Mutating a minibinder against ribosome hibernation promoting factor

The target is ribosome hibernation promoting factor from Planctomycetota, possibly a single domain of it.

Target sequence: MAECEGSSLNIIVSGRHLSITDAIKSYAEKKVQKLEKYFDRLIKVQVNLDVESERHRAEMIVSATKGSVLIAEVIDHNIYAAIDRATDKLERQLTRHKEKLHQKRPRRGTPSAGPPEGL

Starting binder: QPPEYISADEAIRIARRLVRYPPPSPAARRRLLRRYRRAIRAYRRGRYRSPYELLEALVQIFFAVADENQ

In silico complex, binder last:
Amino acid sequence: MAECEGSSLNIIVSGRHLSITDAIKSYAEKKVQKLEKYFDRLIKVQVNLDVESERHRAEMIVSATKGSVLIAEVIDHNIYAAIDRATDKLERQLTRHKEKLHQKRPRRGTPSAGPPEGL
Amino acid sequence: QPPEYISADEAIRIARRLVRYPPPSPAARRRLLRRYRRAIRAYRRGRYRSPYELLEALVQIFFAVADENQ
Repeated sequence: MAECEGSSLNIIVSGRHLSITDAIKSYAEKKVQKLEKYFDRLIKVQVNLDVESERHRAEMIVSATKGSVLIAEVIDHNIYAAIDRATDKLERQLTRHKEKLHQKRPRRGTPSAGPPEGL
Repeated sequence: QPPEYISADEAIRIARRLVRYPPPSPAARRRLLRRYRRAIRAYRRGRYRSPYELLEALVQIFFAVADENQ
């Protein structure tokens, strides 16, 4: 099966107060996919887009291996510009996070001690 | 703004915002919120070292429930 041969980054694009067109979705997906050149352990990205009047918000929540999470949020006058700037913020965070992650010993992302009710 | 400086209240706000994009089924929403409450309680009992670790747990719960429904 030749469907997915490299990384399988799961990208979800959702919107409030705007319809997610194919153009917006493709643009966000292409921008976010380029982040993999900086960090190949990305698992999922949720892209939340919101437009209220002149405020175009792009929020990106990234899940990486070992439970790491990165977040960027930008408000701009243009939704494509907001996506661009949010991606740039993530790129900077991923660069700093990559340095820490390369030295970081594996830690569980899920609770291993069981429910806190036992304590 | 680096995620390491996030407050617990902000982490919870972000996690609750995720359930609005798109809204899950009522059953999935109930499971999600129940797991959120357990994680928040664990945080308040000192099981996490920082509000950022709470955020990580909440986001992973969101993604796990989303995978179960798709």

All structures and changes in binding here are computational predictions, not measurements.

The first mutant is L55G/F63L, in the binder's third helix. L55 rests on target I71, while F63 lies against target K44, Q46 and S63 and makes a backbone hydrogen bond to K44. Predicted affinity decreases sharply. No reliable complex emerges, perhaps because glycine removes a hydrophobic contact and loosens the helix.

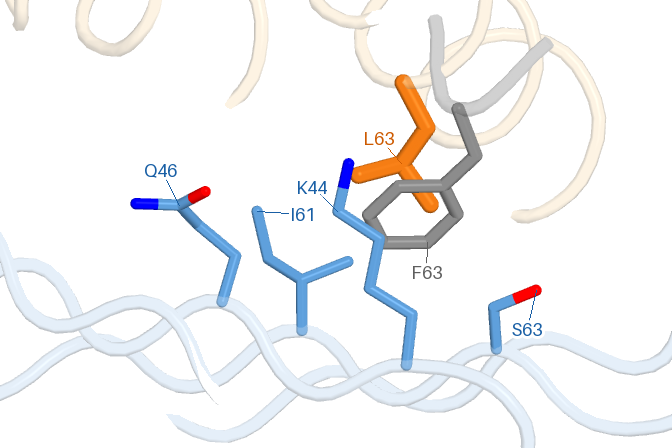
F63L near target K44, Q46, I61 and S63, with the old side chain gray, the new one orange and target residues blue. Here and below, any dashes link polar atoms that lie close in one sampled model; only those that persist from model to model count as bonds in the text.

P3K/Y48E/F62L changes two loop residues and one in helix 3. P3 grazes target V69 and Q93, Y48 has no lasting contact, and F62 brushes target Q46. The mutant is predicted to be deleterious. Its placement is uncertain, and such faint original contacts do not explain why.

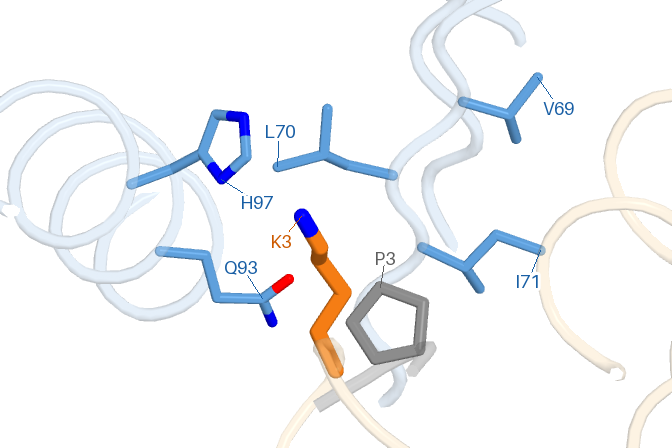
P3K near target V69, L70, I71, Q93 and H97.

In E4K/L18E/V59A, loop residue E4 just reaches target K100, L18 in helix 1 covers target I61, and V59 in helix 3 meets both I61 and V69. This mutant scores far below the starting design, with no convincing binding mode. Putting a charge beside I61 while shrinking its other partner probably spoils a hydrophobic patch.

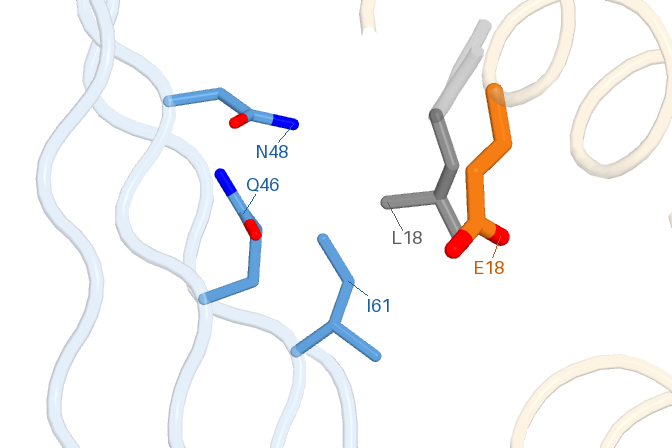
L18E laid onto the earlier pose, with target Q46, N48 and I61.

Next is E4D/I14K/Y21F. Besides E4, it alters two residues in helix 1: I14, on target I71, and Y21, which spans target S14, G15, R16 and N48 and has a backbone hydrogen bond to Q46. The combination is predicted to be neutral and is set aside. The binder shifts and K14 loses contact, but F21 keeps the ring's packing and adds target L49 and D50. Binder R17 gains a salt bridge to target E73, and F63 reaches I61, so gains may offset losses.

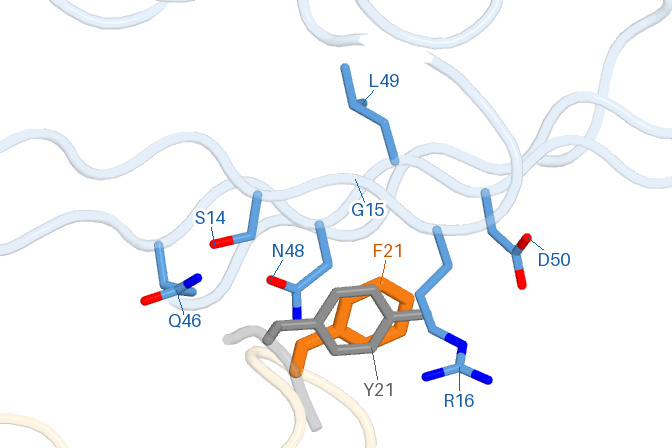
Y21F with target S14, G15, R16, Q46, N48, L49 and D50.

E56D/V59I alters helix 3 where E56 lies against target G67 and V69, and V59 against I61 and V69. Predicted affinity is much lower, and the binder finds no dependable position. Aspartate favors helices less than glutamate, and isoleucine may crowd a snug site.

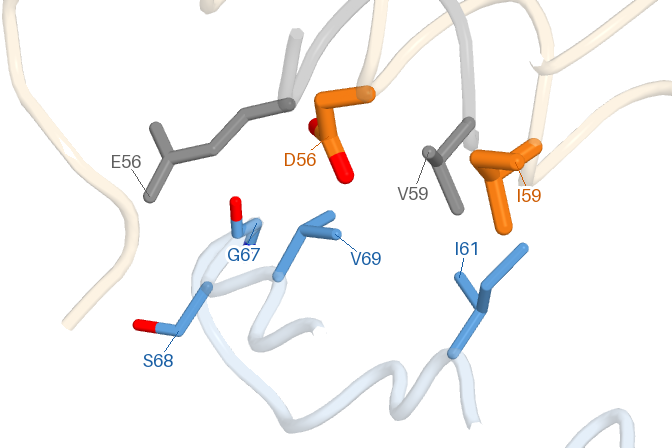
E56D and V59I with target I61, G67, S68 and V69.

R41P/E56D pairs the same mutation beside target G67 and V69 with one at R41, a helix 2 residue without stable target contact. It is predicted to be very harmful. The complex is again unresolved. E56D is the common suspect, although a proline could disrupt helix 2 by itself.

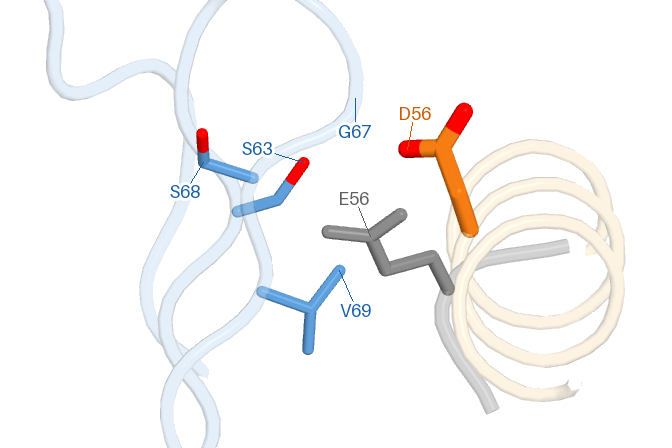
E56D with target S63, G67, S68 and V69.

A42G/R47Q affects helix 2 and the following loop, where neither residue consistently touches the target. Predicted affinity is essentially unchanged, and the starting design remains the current lead. The new residues also stay off the interface, and Y21 loses its backbone bond to target Q46 at no evident cost.

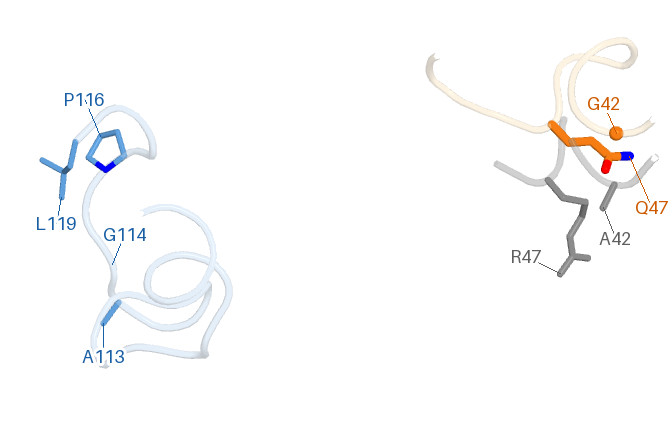
R47Q and A42G with target A113, G114, P116 and L119.

P3V/F62Y returns to P3, at the fringe of target V69 and Q93, and F62, at the fringe of Q46. Predicted affinity increases, and this mutant becomes the current lead. V3 now also skims target L70 and I71, while Y62 still only brushes Q46. Binder R17 nears the like-charged target R57, and Y21 loses its bond to Q46. Valine may extend the hydrophobic contact, but the two mutations cannot be credited separately.

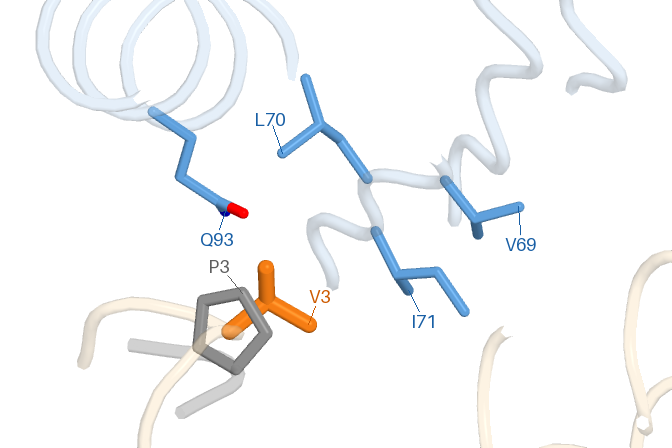
P3V with target V69, L70, I71 and Q93.

R49D/E56A/F63L is built on that lead. Loop residue R49 grazes target P111 and S112, E56 rests on V69, and F63 contacts K44, Q46, I61 and S63. The set is predicted to be harmless but brings no gain, so it is dropped. In a shifted pose, D49 is free, A56 still meets V69, and L63 retains K44 and Q46. Binder I14, Y21 and V59 each lose a contact, while Y62 gains a hydrogen bond to target N48. Position 56 apparently needs no charge, and the tolerance of F63L here points toward L55G in the first mutant.

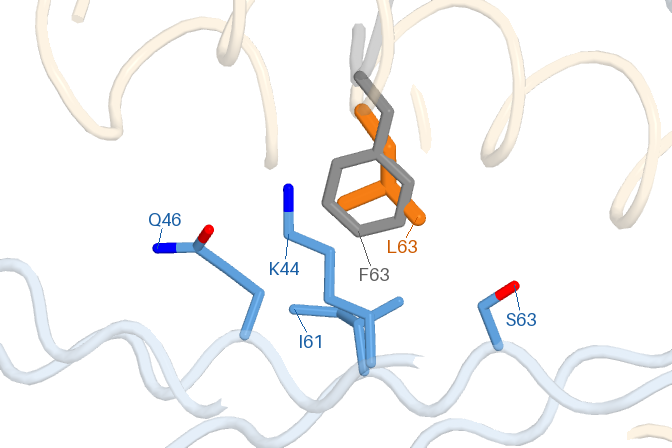
F63L with target K44, Q46, I61 and S63.

I14L/R17L changes helix 1, where I14 contacts target I71 and R17 forms salt bridges with target E59 and E73, close to R57. Predicted affinity falls steeply, and no credible pose remains. Since a mutant carrying I14K was tolerated, the lost salt bridges are the likelier cause.

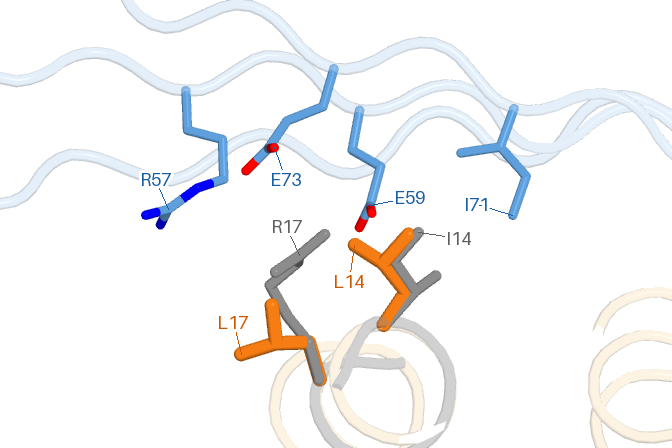
R17L and I14L laid onto the earlier pose, with target R57, E59, I71 and E73.

E4W/Y52M/L55W replaces E4, near target K100, and two helix 3 residues: Y52, hydrogen-bonded to the backbone of target V69, and L55, on I71. The result is predicted to be strongly deleterious. The binder cannot be placed with confidence. Methionine lacks tyrosine's hydroxyl, and tryptophan may be too bulky against I71.

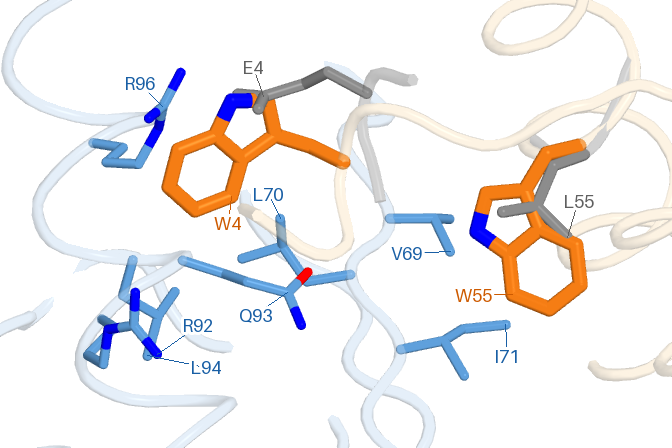
E4W and L55W laid onto the earlier pose, with target V69, L70, I71, R92, Q93, L94 and R96.

P24L/P51A removes one proline from the loop after helix 1 and another from helix 3, neither in regular contact with the target. It scores level with the current lead and is not kept. Both replacements stay clear of the target, which fits the lack of effect.

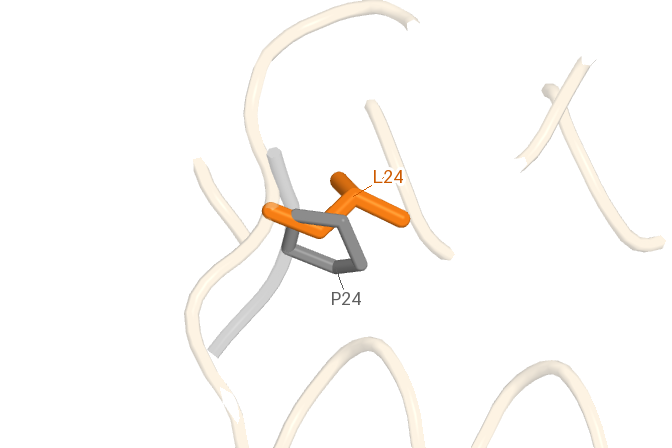
P24L, with no target residue close enough to draw.

In E56H/Y62N, both in helix 3, E56 lies on target V69 and Y62 lightly touches Q46. Predicted affinity is far lower, with no trustworthy pose. Histidine may fit poorly where alanine was accepted, or the binder may need a ring at 62.

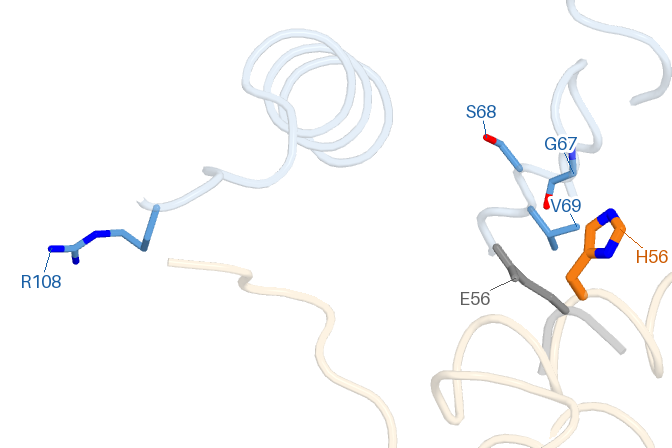
E56H with target G67, S68, V69 and R108.

P22G/P24L/Y36L changes loop residue P22, which grazes target S14, along with P24 and helix 2 residue Y36, which have no persistent contacts. It is predicted to be highly beneficial and becomes the current lead. None of the new residues engages the target, but the binder shifts, packing V3 on target I71, I14 on I61 and R17 on E59. A freer loop or a repacked fold may let it settle better. P24L did little in the earlier mutant, which hints at P22G or Y36L without isolating either.

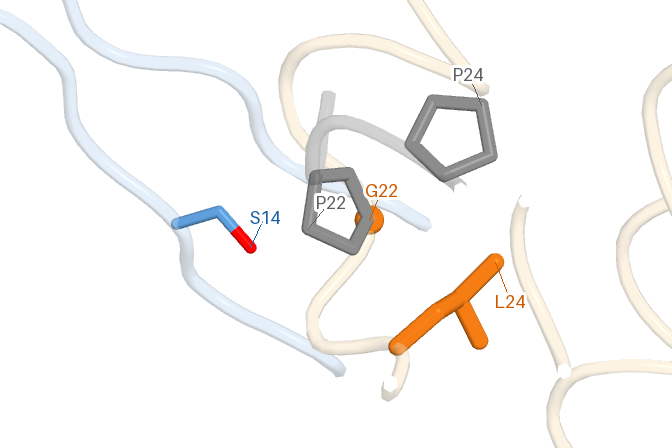
P22G and P24L with target S14.

E4D/Y21N starts from this new lead. E4 still barely reaches target K100, while Y21 covers S14, G15, R16, N48 and D50, with a backbone hydrogen bond to S14 and another hydrogen bond to D50. The mutant scores well below the current lead in predicted affinity. As the pose moves, N21 keeps only R16, and binder I14 leaves I61. New links from D4 to target R96 and Q60 to target S63 do not compensate. E4D was tolerated before, so losing the ring probably matters most.

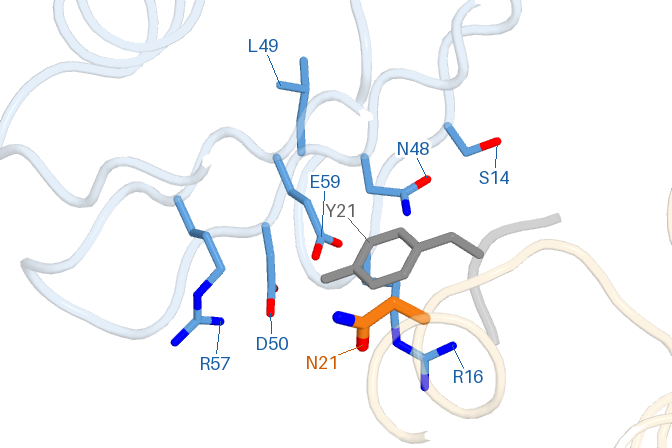
Y21N with target S14, R16, N48, L49, D50, R57 and E59.

Y21D/R49W/D67Q replaces that same ring, the now contact-free loop residue R49, and D67 in helix 3, which forms a salt bridge with target K44. Predicted affinity decreases greatly, leaving no well-defined complex. Aspartate cannot cover the ring's surface and may repel target D50, while glutamine gives up the salt bridge.

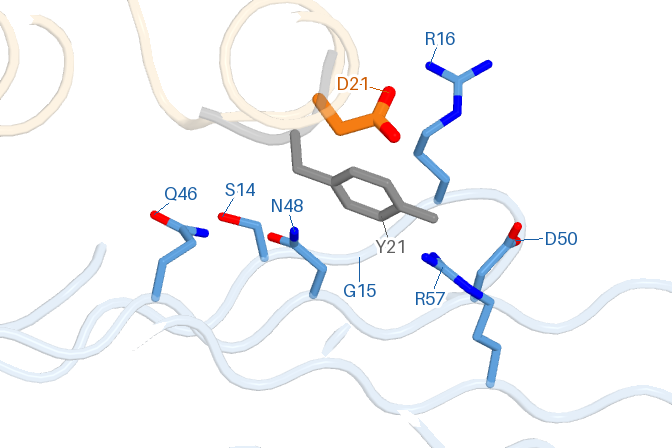
Y21D laid onto the earlier pose, with target S14, G15, R16, Q46, N48, D50 and R57.

The best design carries P3V/P22G/P24L/Y36L/F62Y. Its interface is confidently modelled, and its predicted affinity is far higher than at the start.

Final binder: QPVEYISADEAIRIARRLVRYGPLSPAARRRLLRRLRRAIRAYRRGRYRSPYELLEALVQIYFAVADENQ

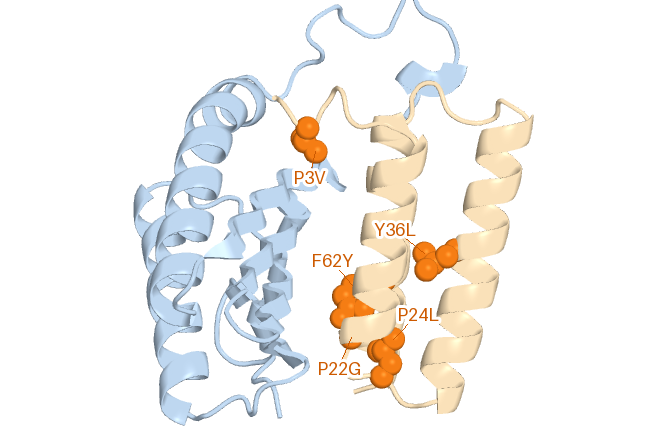
The final complex, with the target pale blue, the binder pale orange and mutated side chains as orange spheres.

The predictions favor a binder that covers the target's exposed strands. Target I61, V69 and I71 suit medium hydrophobic side chains, supplied by binder V3, I14, L18, L55 and V59. The surface around target S14, G15, R16 and N48 favors an aromatic ring at 21, either tyrosine or phenylalanine. Binder Y62 and F63 cover target Q46, with leucine tolerated at 63. The polar contacts to preserve appear to be binder R17 with target E59, D67 with K44, and Y52 with the V69 backbone. Mutations outside the interface, in the loop after helix 1 or in helix 2, may improve how the binder sits.

Because mutations came in groups, the cautions are inferences. The predictions argue against small polar residues at 21, a charge at 18, loss of the charge at 17, glycine or tryptophan at 55, resizing V59, and aspartate or histidine at 56.